# Fitting a nanobody to an exo-alpha-sialidase

The target is an exo-alpha-sialidase from Actinomycetes, possibly a single domain of the enzyme. The site is a patch of strands and their neighboring loops, and the binder is a nanobody of 113 residues.

Target sequence: MPWPGSGDPYNAVVGLDDGRRVAMHYRRGKGLYEQHSSGQAGGWTEPRLIYGTKTEACQGIHLRAFGGTVAAIADFGQYCSDGEPPMESVAAVAAGNLRSWDLNLRRSFDGWERVSAGEDGTEITFRRGSSTLVWRRSGGFSK

Starting nanobody: QVQLQESGGGLVQPGGSLRLSCAASGTTFNFFLMGWYRQAPGKERELVASIFGNGITNYAESVEGRFTISRDNVKNTLYLQMNSLKPEDTAMYYCRDEWTGSWGQGTQVTVSS

The predicted pose of the binder on its target:
Amino acid sequence: MPWPGSGDPYNAVVGLDDGRRVAMHYRRGKGLYEQHSSGQAGGWTEPRLIYGTKTEACQGIHLRAFGGTVAAIADFGQYCSDGEPPMESVAAVAAGNLRSWDLNLRRSFDGWERVSAGEDGTEITFRRGSSTLVWRRSGGFSK
Amino acid sequence: QVQLQESGGGLVQPGGSLRLSCAASGTTFNFFLMGWYRQAPGKERELVASIFGNGITNYAESVEGRFTISRDNVKNTLYLQMNSLKPEDTAMYYCRDEWTGSWGQGTQVTVSS
């Protein structure tokens, strides 16, 4: 509780190899927003709502970059601050020019724990225990 | 309705220092992502430094190691400490709230021999 001015703990930023940066922000009552920069001297995009929810953010945003592909884990629920499991488990991926985010939502699921990628980021795997979810650049999230 | 007011610019010799301030008022925003930009005559406005709500900072390569962005959440003020100033740092400097897209009016920094 010591840092009242350090901002909402649900901020995340990651850098891509080409100098772009991606930031995500949770806003209470609204949901998950994304902004990115276009490089060294480029400014930040306007905030874009990528997942709307009125529930609380749970464990914060896990944001990773893999060769120009960006993957996020974010969990939401009514009582996450009390330690209850999430009601909404979100996996999100963007690639290329970062204009479009693919989303996968699971309910009745305790949230993804890890995200990993193949060598060049064309396949992204989310895991929790024996559960997996795969995103492919060519076709998005698998069923 | 964010209002941003820059100050602290001026004329300085090469190698000198200046500290710019950006006071924010009239808003309920909480400084998730703030930036300092600059625009030299005849050039496009460029991002110089960013600071996030969690304190993470980023800098343009041309200023890294010489400039420091910081904030005071009690005073709702964003700062840019500029050390080892060079003539190419001459520009109008602007702060921006990246969430709302609001700009300040700017403060001039002139570095001349």

All structures and binding effects here are model predictions, and experiments might show something different. Numbering is sequential along each chain, with no antibody scheme applied.

At the start, the binder's L33, S50, F52 and E98 surround the target's W44, while the binder's F32 and W99 lie by the target's R27. Each trial mutates the template, meaning the best design so far, and is compared with it.

## CDR2 and CDR3 against the strands

Do G to S at position 53 and W to F at position 99 leave binding intact? Yes, and they are predicted to improve it. In CDR2, G53 only grazes the target, whereas serine hydrogen-bonds to the target's N11 and makes a backbone hydrogen bond with its S6. In CDR3, the smaller F99 keeps tryptophan's contacts with the target's R27, Y33 and P47 and adds H25. The binder's A24, F31 and R71 also settle against the target's W3, although its F32 leaves the target's R27. Either mutation could account for the gain, and both enter the template.

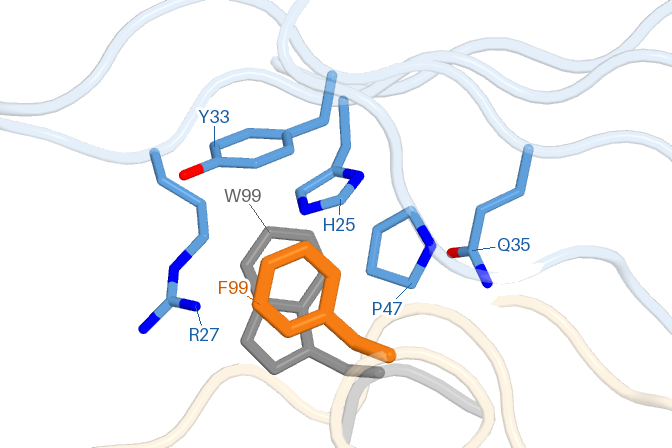
W to F at position 99 beside the target's H25, R27, Y33 and P47, with the old side chain gray, the new one orange and target residues blue. In every panel, a dashed line is a polar contact in that particular model; some don't hold up in repeat predictions, and the text doesn't count them.

If S to N at position 53 were the only difference from the template, would binding stay the same? No, it is predicted to decrease. Asparagine still hydrogen-bonds to the target's N11, but the backbone bond to its S6 disappears. The binder's F32 gains the target's A23, while other contacts with the target's W3 and V13 are lost. The larger side chain may nudge the loop out of place.

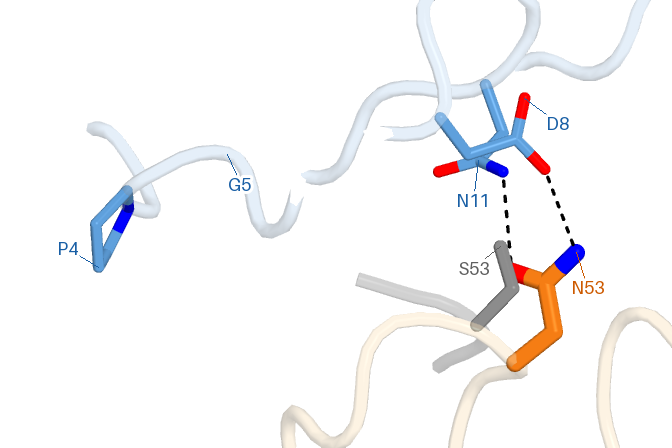
S to N at position 53, with the target's P4, G5, D8 and N11.

Is it true that the variant with N to D at position 54 outperforms the template? No, it is predicted to do far worse, and no reliable complex emerges. The binder's N54 rests against the target's S6. Aspartate has nearly the same shape, so its charge is the likely problem, perhaps because the target's acidic D8 lies in the same loop.

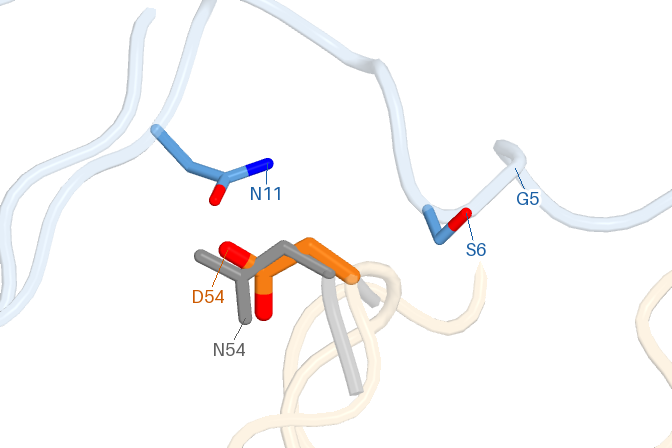
N to D at position 54, laid onto the template's pose, with the target's G5, S6 and N11.

Could S to G at position 50 boost affinity? No, predicted binding falls sharply, and the binder's placement becomes uncertain. This CDR2 serine hydrogen-bonds to the target's W44. Glycine has no side chain to offer and makes the backbone more flexible, and either effect could unsettle the interface.

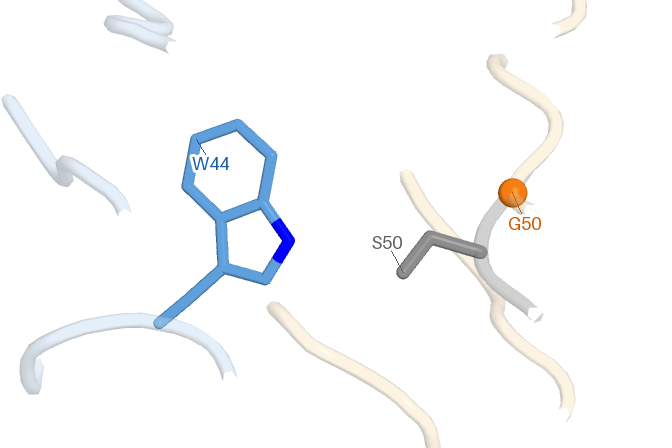
S to G at position 50, with the target's W44.

## The aromatic contacts and their neighbors

Do F to W at position 31 and F to H at position 52 leave binding intact? No, they are predicted to impair it severely, leaving no dependable pose. In the template, F31 of CDR1 touches the target's W3, and F52 of CDR2 covers its V13, A23 and W44. Tryptophan adds bulk at one spot and histidine brings polarity to a hydrophobic patch at the other, but their effects cannot be separated.

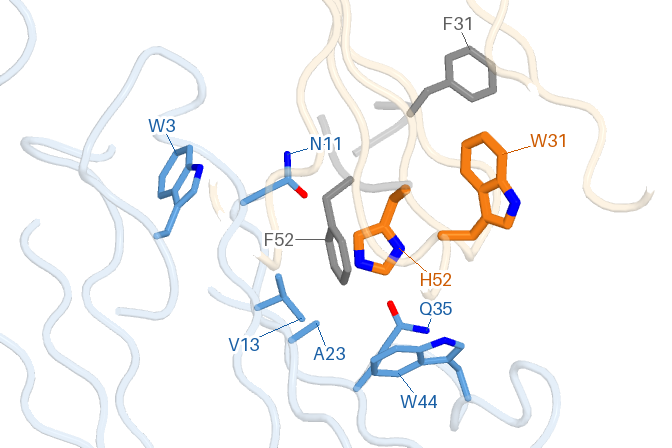
F to W at position 31 and F to H at position 52, with the target's W3, V13, A23 and W44.

If N to T at position 30 and F to W at position 99 were the only differences, would binding hold steady? No, it is expected to weaken. In CDR1, N30 touches the target's P4, while threonine finds no lasting partner. W99 keeps the target's R27, Y33 and P47 but misses H25. The binder's S53 and N73 also lose backbone bonds to the target's S6 and W3, respectively, suggesting a looser hold on the target's N-terminal loop.

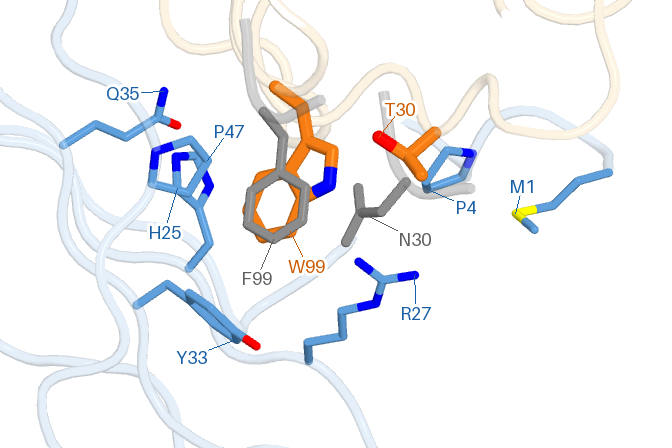
N to T at position 30 and F to W at position 99, with the target's P4, H25, R27, Y33 and P47.

Does the variant with F to L at position 32 and F to K at position 99 outperform the template? No, its predicted binding is much poorer, with no convincing docked arrangement. F32 of CDR1 lies against the target's N11 and H25, and F99 also meets that histidine. The pair removes both rings from this surface, and lysine could bring a positive charge near the target's R27. Either might be enough to do harm.

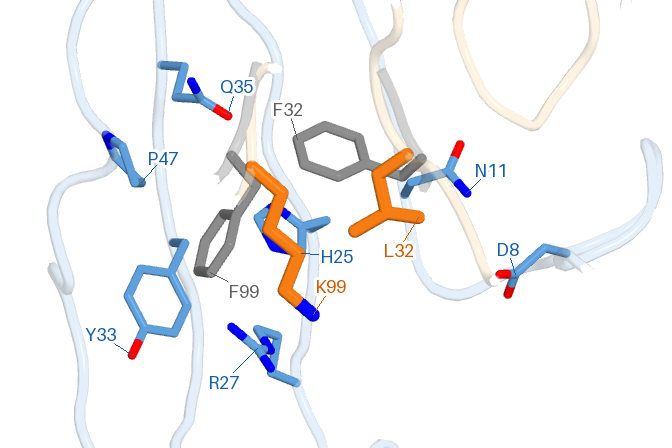
F to L at position 32 and F to K at position 99, laid onto the template's pose, with the target's N11, H25, R27, Y33 and P47.

Could F to H at position 52 with S to R at position 53 strengthen binding? No, a large drop is predicted, and the complex cannot be modelled with confidence. Histidine again replaces the ring covering the target's V13, A23 and W44, while a long, charged arginine replaces the small serine bonded to its S6 and N11. Two poor results now involve H52, though neither tests it alone.

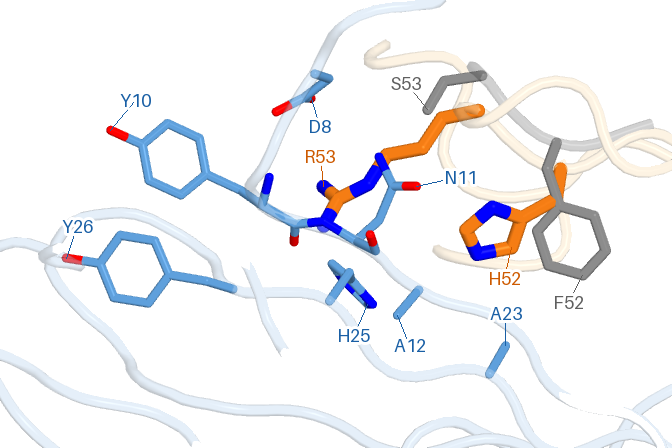
F to H at position 52 and S to R at position 53, laid onto the template's pose, with the target's D8, N11, A23 and H25.

Do F to Y at position 32 and N to H at position 58 preserve binding? Yes, and the prediction improves. Tyrosine keeps the contacts with the target's N11 and H25 and adds a hydrogen bond to its Q35, as a ring tipped with a hydroxyl can. H58 in CDR2 leans on the target's R21, as asparagine does. The new bond is a plausible explanation, but the mutations are tested together, and both join the template.

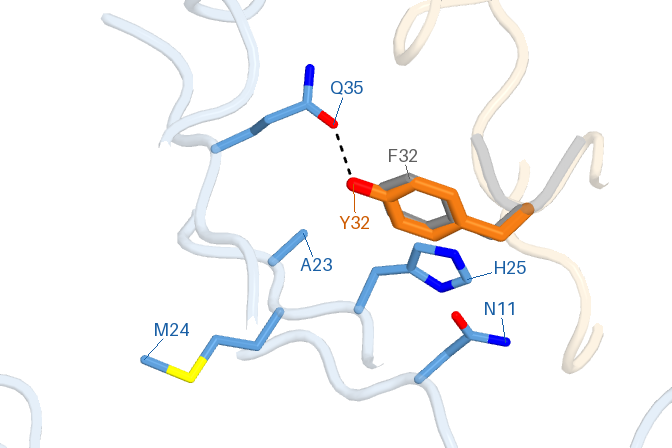
F to Y at position 32, with the target's N11, H25 and Q35.

If F to R at position 52 were the only change, would binding remain the same? No, it is predicted to fall steeply, and no trustworthy pose is found. This trial isolates position 52. The target's V13, A23 and W44 offer a largely nonpolar surface that probably suits phenylalanine much better than a charged side chain, especially with the target's own R21 nearby.

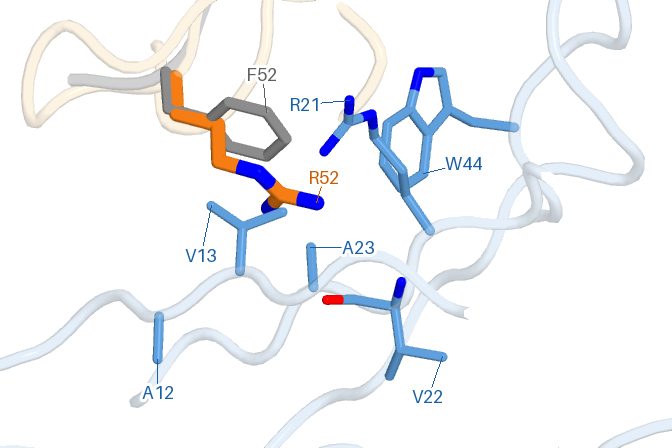
F to R at position 52, laid onto the template's pose, with the target's V13, R21, A23 and W44.

Is it true that the variant with N to L at position 30 and F to Y at position 52 beats the template? No, it falls far short in the prediction, without a well-defined binding position. Leucine replaces a polar residue beside the target's P4. Tyrosine keeps the ring at 52 but may push a hydroxyl into the hydrophobic patch. That would fit the histidine and arginine results, although L30 could also be responsible.

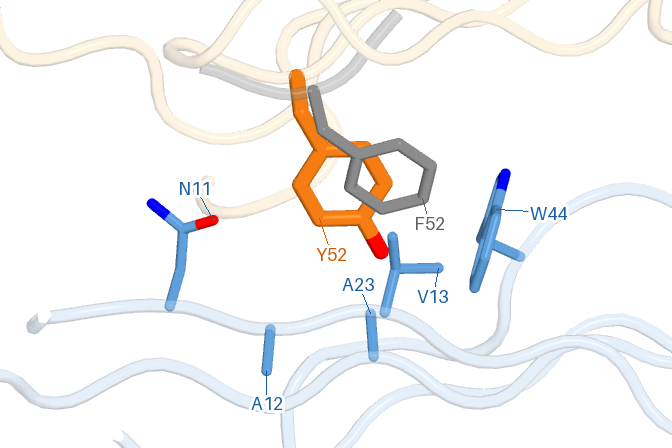
F to Y at position 52, with the target's V13, A23 and W44.

Could F to L at position 29 with F to W at position 99 raise affinity? No, predicted binding stays about level, so the template is unchanged. In CDR1, leucine gives up F29's contact with the target's R27. This time W99 reaches the same target residues as phenylalanine, including H25. Position 99 thus appears to accept either ring, and the earlier decline with T30 cannot simply be blamed on tryptophan.

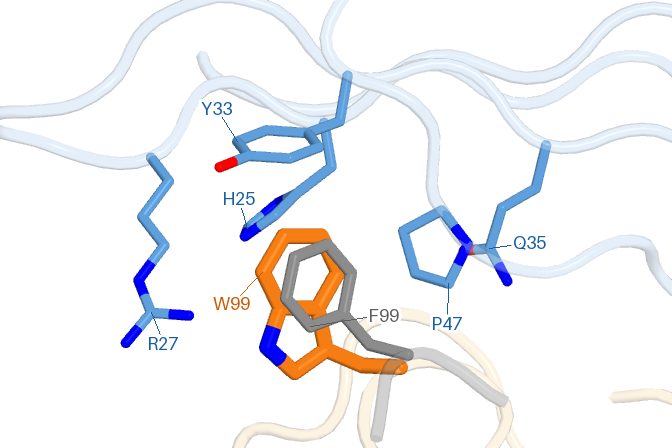
F to W at position 99, with the target's H25, R27, Y33 and P47.

Do F to Y at position 31 and H to Q at position 58 leave binding intact? No, the modelled loss is large. Y31 only brushes the target's W3, against which phenylalanine packs, while Q58 still touches the target's R21. Elsewhere, the binder's F99 loses the target's Y33 and P47. The binder may shift as a whole, but the contacts do not reveal which mutation is responsible.

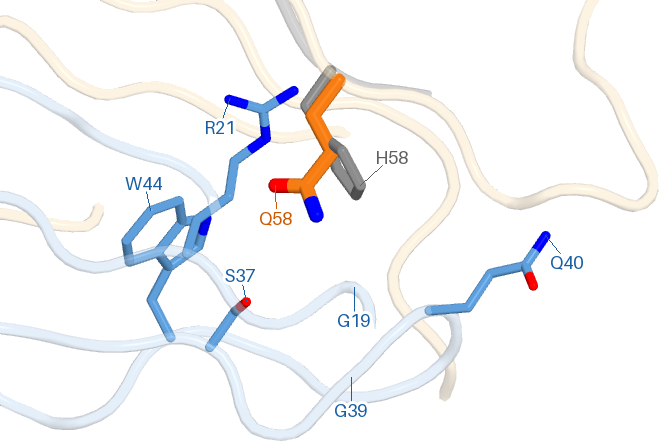
H to Q at position 58, with the target's R21, Q40 and W44.

If Y to T at position 32 and S to Q at position 53 were the only differences, would binding be unchanged? No, it is predicted to be far weaker, with no credible pose. Threonine is probably too short to reproduce tyrosine's contacts with the target's N11, H25 and Q35. Glutamine enlarges the residue bonded to the target's N11, echoing the asparagine and arginine variants at 53. Both mutations remain suspects.

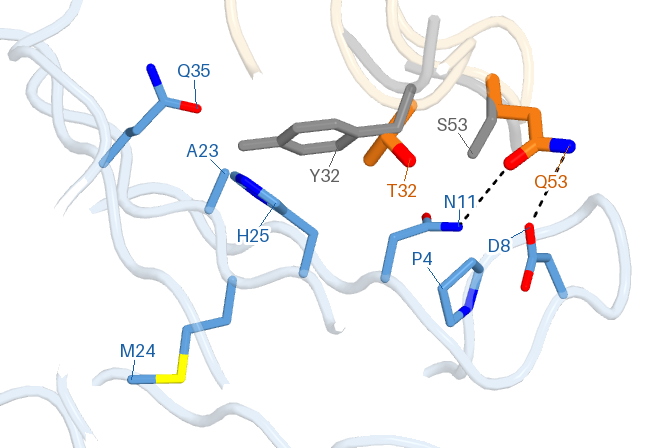
Y to T at position 32 and S to Q at position 53, with the target's N11, H25 and Q35.

## Around the target's R27, R21 and W44

Does the variant with N to D at position 30 outperform the template? Yes, it is predicted to bind better. Asparagine touches the target's P4, whereas aspartate forms a salt bridge with its R27. The binder's H58 also gains a hydrogen bond to the target's R21. The same substitution fares badly at 54, which suggests that the value of a charge depends on its neighbors. D30 is carried forward.

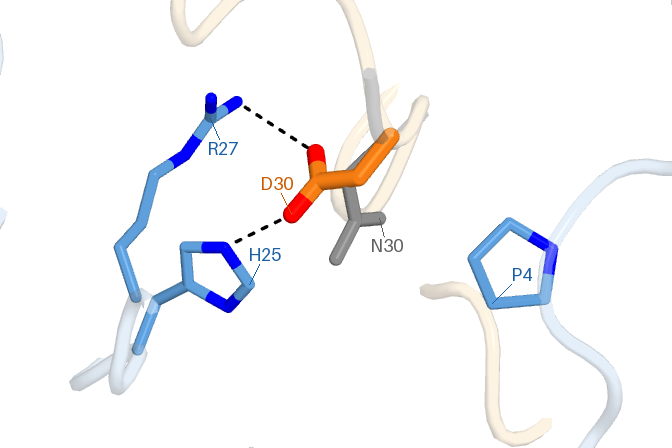
N to D at position 30, with the target's P4, H25 and R27.

Could S to D at position 50 with G to Q at position 101 boost affinity? Yes, stronger binding is predicted. Aspartate preserves the hydrogen bond to the target's W44 and adds a salt bridge with its R21. In CDR3, G101 has no stable contact, but glutamine hydrogen-bonds to the backbone of the target's W44 and T45 and rests against its E46. The binder's L47 loses contact with the target's G43. Both mutations add polar bonds and may share the credit, and both enter the template.

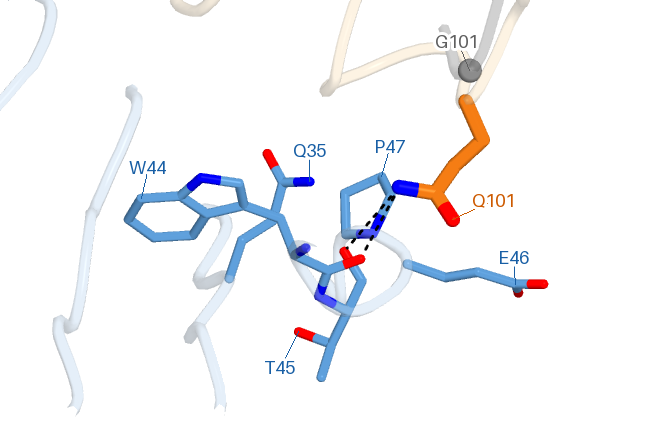
G to Q at position 101, with the target's W44, T45 and E46.

Do D to E at position 30 and D to Q at position 50 preserve binding? No, they are predicted to damage it badly, and the pose becomes unreliable. In the current template, D30 no longer bridges to the target's R27 and only skims its H25. D50 engages the target's R21 and W44, and the longer, neutral glutamine cannot form a salt bridge. Position 50 is therefore the likelier cause, though it is not isolated.

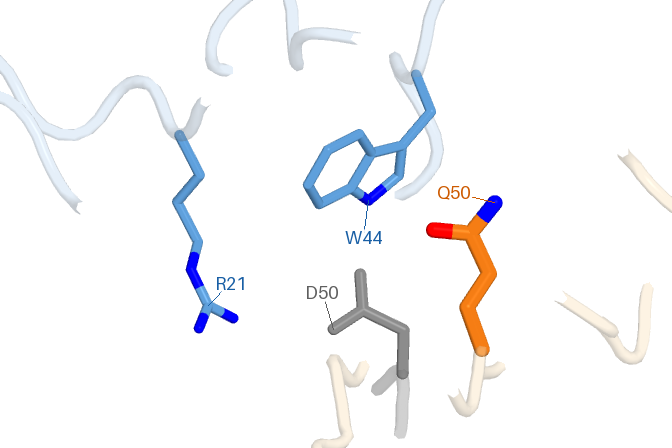
D to Q at position 50, with the target's R21 and W44.

If D to A at position 50 and N to Y at position 54 were the only changes, would binding stay level? No, a large decrease is predicted. Alanine loses both the salt bridge to the target's R21 and the hydrogen bond to its W44, which it now scarcely reaches. Y54 packs against the target's N11 and V13, where asparagine makes only glancing contacts around the N-terminal loop, and the binder's D30 gains a hydrogen bond to the target's H25. These additions may fail to offset the loss at 50, or tyrosine may carry a cost of its own.

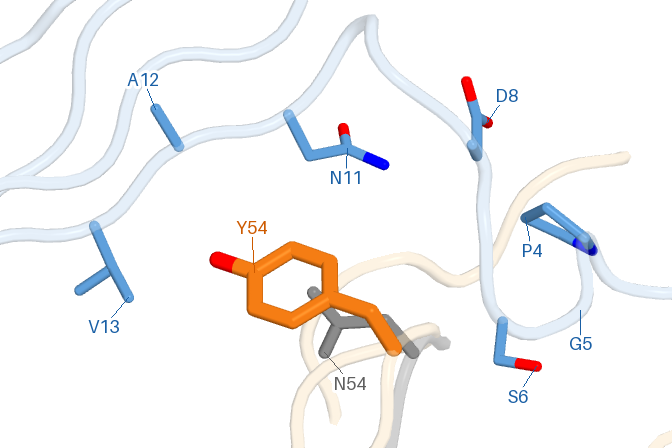
N to Y at position 54, with the target's D8, N11 and V13.

## The whole interface

The best design overall is the template produced by S to D at position 50 and G to Q at position 101. It also carries D30, Y32, S53, H58 and F99. It is predicted to bind far better than the starting nanobody, with a confidently modelled interface.

Final sequence: QVQLQESGGGLVQPGGSLRLSCAASGTTFDFYLMGWYRQAPGKERELVADIFSNGITHYAESVEGRFTISRDNVKNTLYLQMNSLKPEDTAMYYCRDEFTQSWGQGTQVTVSS

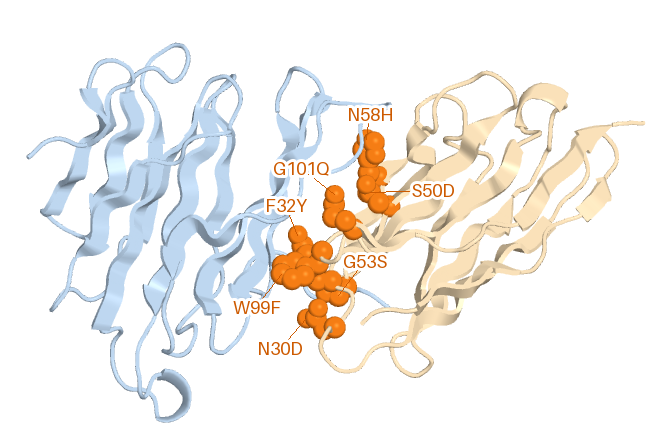
The final complex, with the target pale blue, the binder pale orange and side chains that differ from the start as orange spheres.

## What this target wants from a binder

The predictions favor a hydrophobic center on the target's V13, A23 and W44, covered by the binder's F52, with its L33, I56 and E98 alongside. They favor aromatic rings by the target's H25: tyrosine at binder position 32, which also bonds to the target's Q35, and phenylalanine at 99, where tryptophan can be tolerated.

Around these, the favored contacts are polar. Binder position 50 suits a short hydrogen-bonding side chain, with aspartate reaching both the target's W44 and R21. Serine at 53 meets the target's N11, histidine at 58 meets its R21, and glutamine at 101 meets the backbone of its W44 and T45. Aspartate is favored at 30, although its salt bridge does not persist. The binder's framework contributes too, with R71 and N73 on the target's W3 and Y37 on its G43.

The predictions argue against arginine at binder position 52, aspartate at 54, glycine at 50 and asparagine at 53, each tested alone. Paired mutations suggest, less firmly, avoiding polar rings at 52, long side chains at 53, alanine or glutamine at 50, and the loss of the rings at 32 and 99.